We started from an 83-residue minibinder that lay with one strand along a strand of its target, a universal stress protein from Bacillota.

The target sequence: MKLLVPIDGSRASMNALKKAMEIARKYDFAMKLVTVVEENHVTSYGRNQNFWHQVDGSIISAGGVEMEIMSQLEERAAEMLDTIVAEFDFSGIDLEKLVVTGEPSIEILEIAREEAFDLIVMGNRGMSKIKRFFTGSVTQRVISEAPCPVLSIHEDLK

The starting binder: MSLAEEFFKALKEANENGKYNVIFSIELDPTEDGVQADFYIRKRDKSGPEETLKKIKSEEFETEEEALEAFYEKSIEYAEELL

Predicted complex (target, then binder):
Amino acid sequence: MKLLVPIDGSRASMNALKKAMEIARKYDFAMKLVTVVEENHVTSYGRNQNFWHQVDGSIISAGGVEMEIMSQLEERAAEMLDTIVAEFDFSGIDLEKLVVTGEPSIEILEIAREEAFDLIVMGNRGMSKIKRFFTGSVTQRVISEAPCPVLSIHEDLK
Amino acid sequence: MSLAEEFFKALKEANENGKYNVIFSIELDPTEDGVQADFYIRKRDKSGPEETLKKIKSEEFETEEEALEAFYEKSIEYAEELL
């Protein structure tokens, strides 16, 4: 039995992790933590620095700047996961960590399908502060499309 | 066999041997005195393309553990009825 836990550093994702750890111990699940680095962060950084964007409005060639920015974001995501693993007691849990780049709901759904996860445990919203009272769009899509059960955890849950 | 193991076994049996592809999901939200739990079912008749997602229960429980146990029990009951 395997659990997938999407982590973006939000309080909801940390509450989901705590619940997933309880489930993994009680029912002997292996766990995979996944952080998805969004491609739009790379695009936003690039557009602020280069005048050659004006030539056709669609180009940053996949040059060293975009690769360097993406490498930094991936490294920070990996550091976040390492910090989490050091702060929480994963004794007795078969744990893997994964950083991927892409659209969060797409990557989560693909991982769950391809690796045959039995349960997804996730926060009911991510790092957005705009709509505290609504389930996030990533979580809504995962609930509606996942190949396995989903446990959605609120950020204020005890 | 634990209640969670019964849940996953029942889900697997219904999906392998029943007429429907089904998935059960749960969302937990805090309240003043406990936790609100929403239970979802996503169901597709294997003979057709239509899939439905609906909330089959919305109830307050004193603890998260009670909500999860109720979710497993309700989901097992539903899965067995689909066989």

Every structure and outcome you will meet here was predicted by computer, and none was tested at the bench.

Binder Ile26 and Leu28 paired backbone to backbone with target Val150, Ser152 and His154. Around that seam, the binder's first helix covered target Met1, Tyr27, Phe29 and Pro149, while its second helix formed salt bridges with target Lys19 and Lys26. From the second strand, binder Arg42 reached the end of a target helix.

## Round 1: Arg42Glu

For Arg42Glu, predicted binding was far lower. The arginine had hydrogen-bonded to the backbone of target Ile143, Ser144 and Ala146 and rested against Glu145; with glutamate, the binder could not be placed reliably. The exposed carbonyls at a helix end welcome a positive hydrogen-bond donor, so an acid was probably repelled. We kept the starting design as our baseline, the best so far.

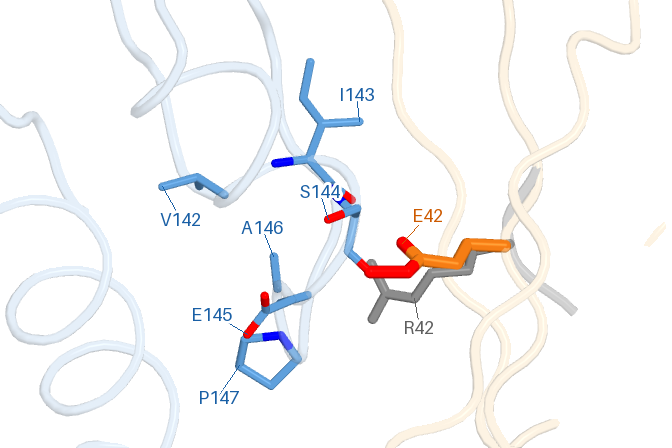
Arg42Glu beside target Val142 through Pro147, with the old side chain gray, the new one orange and the target's residues blue. Here and below, any dashes link polar atoms that lie close in one sampled model; the text counts only contacts that most of the models share.

## Round 2: Glu27Ser

Where Glu27Ser was made, modelled affinity was preserved. This first-strand side chain traded a hydrogen bond with target Ser152 for one with Thr135. Elsewhere, binder Tyr40 met target Ile143, while the binder's helices lost some contacts. The changes may have cancelled, and the baseline stood.

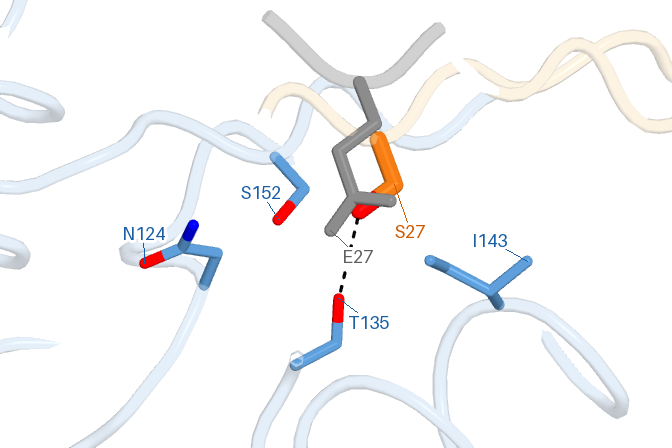
Glu27Ser with target Asn124, Thr135, Ile143 and Ser152.

## Round 3: Along the first strand

Carrying Ile26Lys, Glu27Gln, Leu28Trp and Pro30Tyr, the predicted complex appeared far less stable than the baseline. The original residues had lined the target from Val150 to Leu157, and the variant found no dependable docking position. A charge beside target Leu151, or the bulky rings, might have disrupted the pairing, but we could not blame any one mutation. All were dropped.

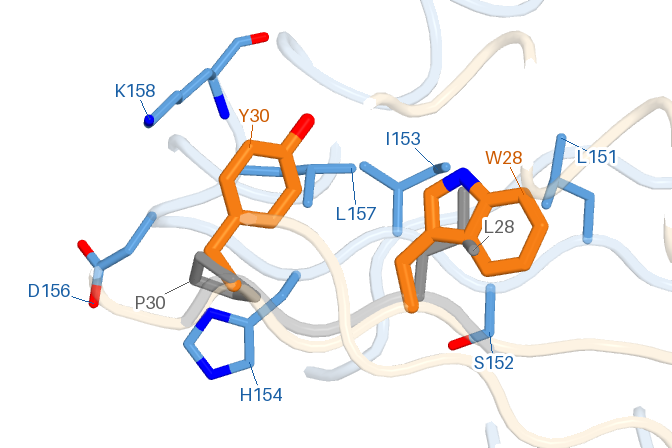
Pro30Tyr and Leu28Trp laid onto the earlier design's pose, near target Leu151, His154, Asp156 and Leu157.

## Round 4: Glu64Asp

For Glu64Asp, computed binding was higher. The shorter acid, on the second helix, kept the salt bridge to target Lys19 but gave up packing against Lys19 and Leu157. Binder Glu27 also lost its hydrogen bond to target Ser152. Those losses did not explain the gain, but Asp64 entered the baseline.

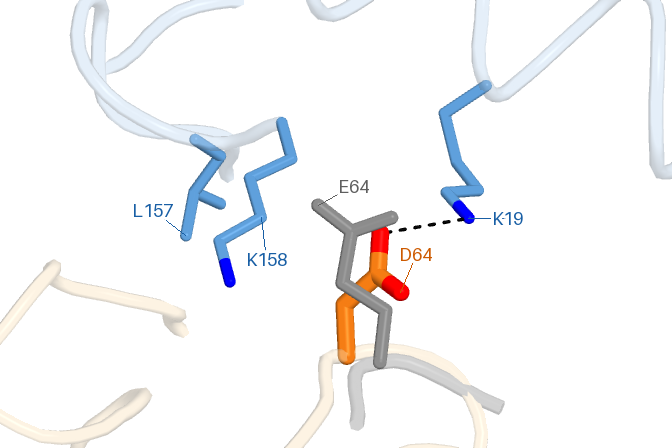
Glu64Asp with target Lys19, Leu157 and Lys158.

## Round 5: Leu68Tyr

With Leu68Tyr, expected affinity slipped. This second-helix leucine had touched target Leu151, and tyrosine reached Lys19 and Ile153 as well. But binder Leu28 lost its packing on target Leu151 and its backbone bond to His154. The larger ring may have won its contacts at the seam's expense, so leucine stayed.

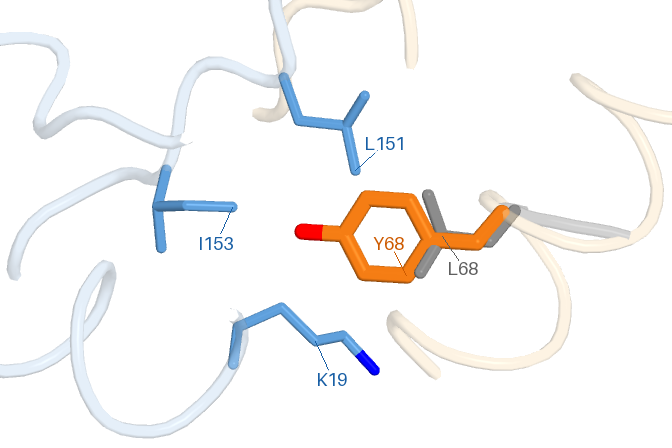
Leu68Tyr with target Lys19, Leu151 and Ile153.

## Round 6: Glu27Lys

Carrying Glu27Lys, the modelled complex looked about as stable as the baseline. Lysine still lay against target Ser152 and added a hydrogen bond to Thr135, while binder Asp29 exchanged a bond to target Asn124 for contact with His154. Apparently this site accepted either charge. We retained glutamate.

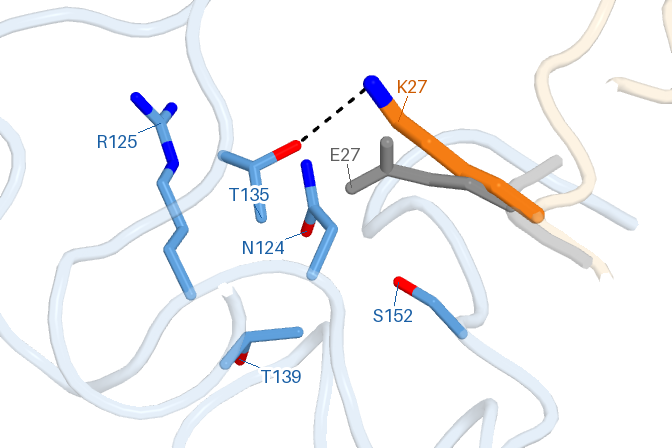
Glu27Lys among target Asn124, Arg125, Thr135, Thr139 and Ser152.

## Round 7: Leu11Met

For Leu11Met, predicted binding rose. Both side chains reached from the first helix to target Pro149, and flexible methionine perhaps fitted that ring more comfortably. Meanwhile, binder Glu27 gained a hydrogen bond and packing with target Thr135, and binder Leu28 and Val35 let go of target Leu157, so the cause was uncertain. Met11 went forward.

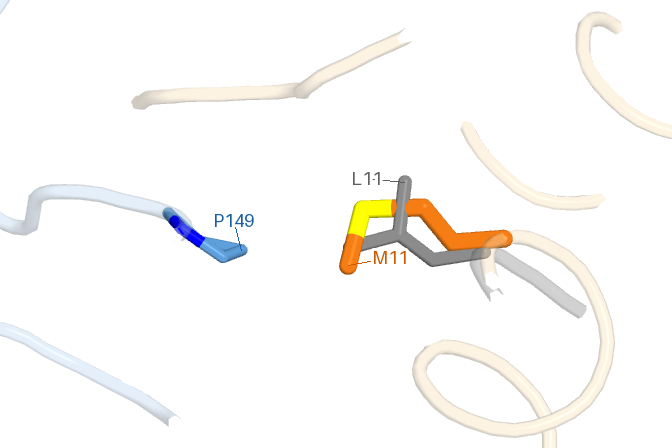
Leu11Met next to target Pro149.

## Round 8: Ser25Leu

Where Ser25Leu was introduced, computed affinity fell steeply. Serine, on the pairing strand, had hydrogen-bonded to the backbone of target Val150. Leucine touched Val150 and Ile143 but had no hydroxyl to offer, and binder Ile23 and Glu27 lost hold of target Pro149 and Thr135, respectively. A small polar group likely suited this spot better than hydrophobic bulk. Serine remained.

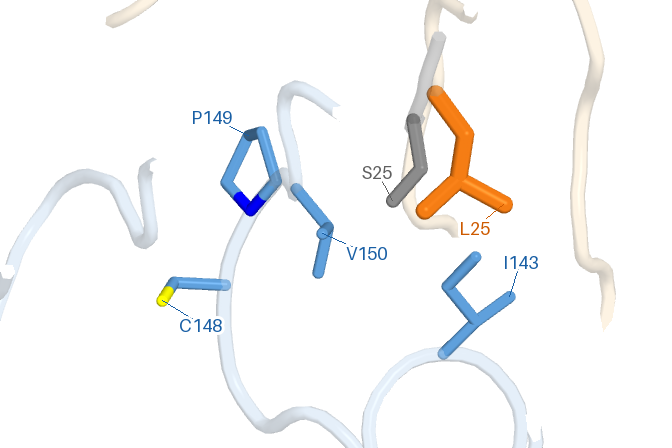
Ser25Leu with target Ile143, Cys148, Pro149 and Val150.

## Round 9: Phe8Tyr

Carrying Phe8Tyr, the complex was predicted to be more stable than the baseline. The ring, on the first helix, still nestled among target Met1, Phe29, Asp118 and Pro149, and its new hydroxyl bonded to the backbone of Asp118. Binder contacts with target Leu157 also returned. Adding a hydrogen bond without sacrificing packing plausibly made the difference, and we adopted Tyr8.

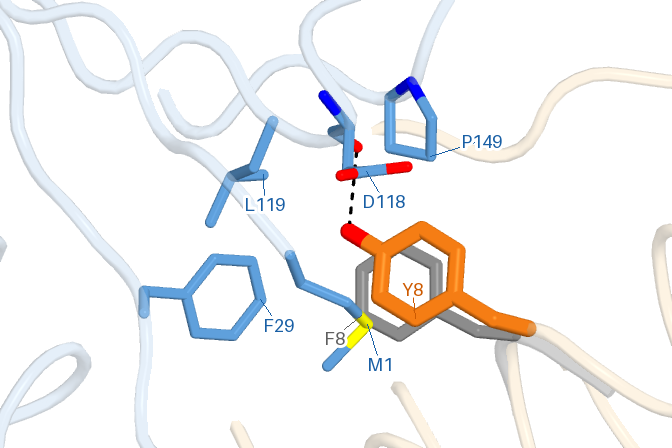
Phe8Tyr among target Met1, Phe29, Asp118, Leu119 and Pro149.

## Round 10: Asp45Glu

For Asp45Glu, modelled binding held steady. Neither acid at this second-strand position made lasting contact with the target, so there was presumably little to change. The baseline kept aspartate.

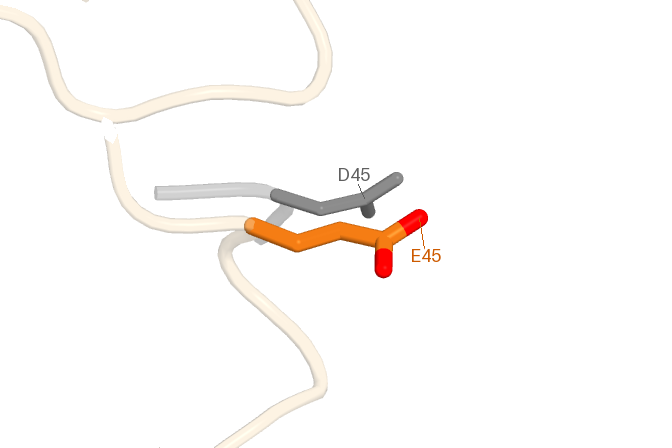
Asp45Glu, with no target residue near enough to draw.

## Round 11: Both helices and a strand

Where Ala4Leu, Glu6Gln, Asp29Ile and Tyr72Phe were made together, predicted affinity climbed. Alanine had touched only target Tyr27, whereas Leu4 also reached Met1 and Phe29. On the pairing strand, Ile29 kept target His154 and added Phe133. Binder position 6 stayed out of the interface, and Phe72 only grazed target Tyr27, where tyrosine had packed. Some other contacts with target Phe29 and Leu157 were lost.

Wider hydrophobic coverage was a reasonable explanation, though no mutation was tested alone. All four joined the baseline.

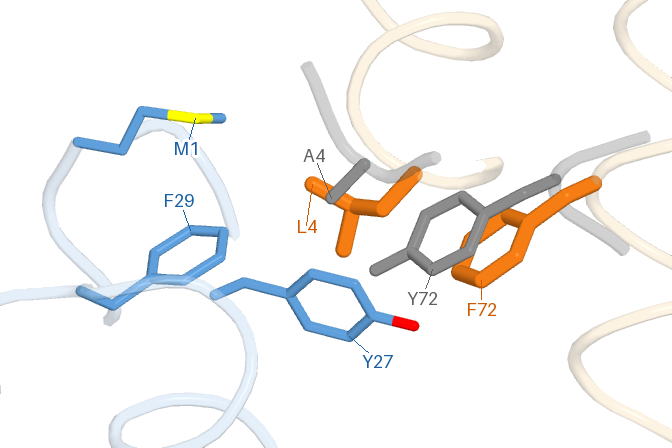
Ala4Leu and Tyr72Phe with target Met1, Tyr27 and Phe29.

## Round 12: First helix and first strand

Carrying Leu4Val, Tyr8Phe, Ile26Val and Glu27Lys, the computed complex appeared about as stable as the baseline. Val4 lost target Met1, and Phe8 lost the bond to target Asp118 but picked up Phe29. Val26 preserved the pairing, and Lys27 bonded to target Thr135 but no longer His154. Renewed packing on target Leu157 may have compensated. We took none of these forward.

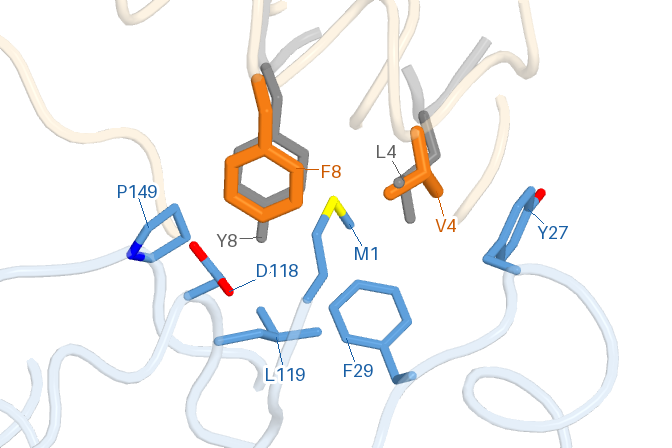
Tyr8Phe and Leu4Val with target Met1, Tyr27, Phe29, Asp118 and Pro149.

## Round 13: Ile23Lys

For Ile23Lys, expected binding was lower. This first-strand isoleucine had covered target Pro147, Cys148 and Pro149. Lysine missed Pro149, and binder Arg42 lost its bond to the backbone of target Ile143. That nonpolar loop probably preferred a branched hydrocarbon to a charged chain, so we kept isoleucine.

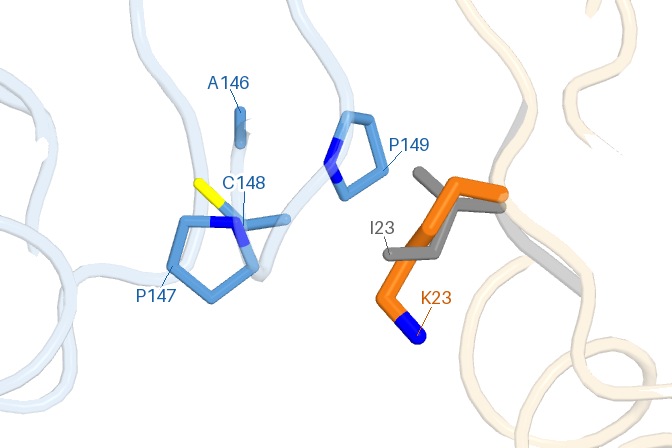
Ile23Lys beside target Ala146 through Pro149.

## Round 14: Asp64Gln

With Asp64Gln, modelled affinity was essentially unchanged. Glutamine replaced the salt bridge to target Lys19 with a hydrogen bond, touched Leu157 and bonded to the backbone of Lys158. These additions seemed to make the charge dispensable. Aspartate stayed in the baseline.

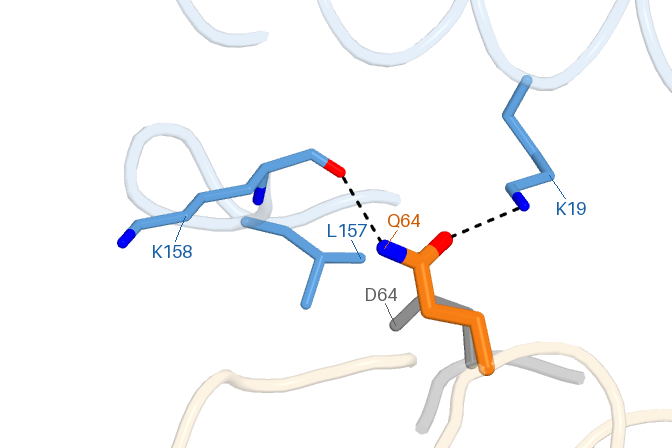
Asp64Gln with target Lys19, Leu157 and Lys158.

## Round 15: Glu27Arg

Carrying Glu27Arg, the predicted complex looked less stable than the baseline. Arginine kept target Thr135 and Ser152 but lost glutamate's bond to His154 and its packing on Ile143. Binder Ile29 also parted from target His154. Because lysine had been tolerated here, the bulky guanidinium group was a likelier cause than charge alone. Glutamate remained.

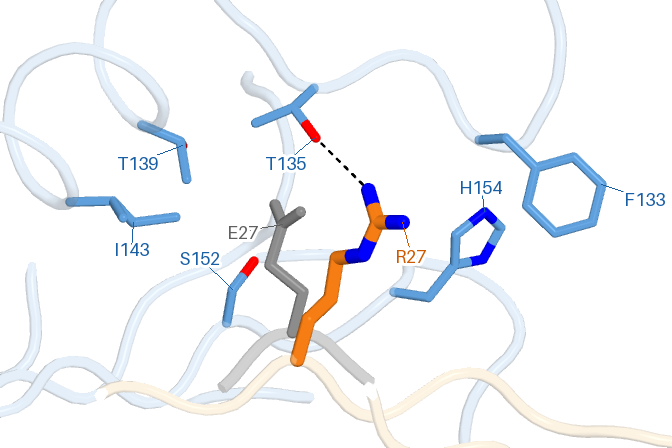
Glu27Arg among target Phe133, Thr135, Ile143, Ser152 and His154.

## Where we arrived

The best design came from round 11, and its predicted binding was far better than at the start. It carried Ala4Leu, Glu6Gln, Phe8Tyr, Leu11Met, Asp29Ile, Glu64Asp and Tyr72Phe.

Its sequence: MSLLEQFYKAMKEANENGKYNVIFSIELIPTEDGVQADFYIRKRDKSGPEETLKKIKSEEFETDEEALEAFFEKSIEYAEELL

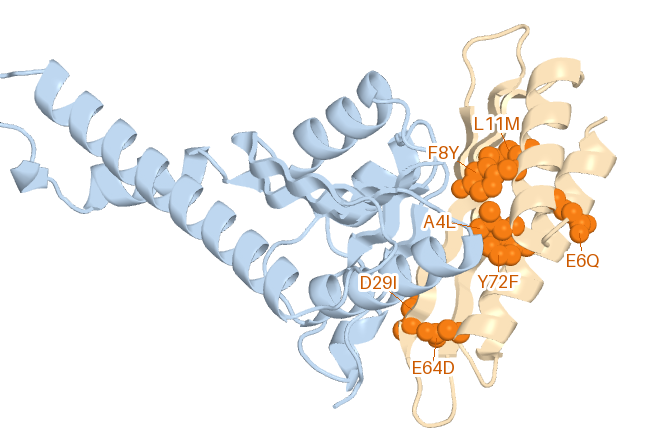
The whole final complex, with the target pale blue, the binder pale orange and side chains that differ from the start as orange spheres.

So what did this target want? The predictions favored an undisturbed strand pairing, with aliphatic residues at binder positions 26 and 28. They also favored side chains that hydrogen-bonded to the target's backbone: Ser25, Arg42 and, less critically, Tyr8. Around these, they favored hydrophobic cover, with binder Met11 and Ile23 over target Pro149 and, judged only as part of a group, binder Leu4 and Ile29 against target aromatics. Position 64 did well with aspartate or glutamine facing target Lys19, and position 27 accepted glutamate, serine or lysine.

The binder changes to avoid, by these predictions, were an acid at 42, hydrophobic bulk at 25, lysine at 23, arginine at 27, tyrosine at 68, and loading the pairing strand with charge and large rings all at once.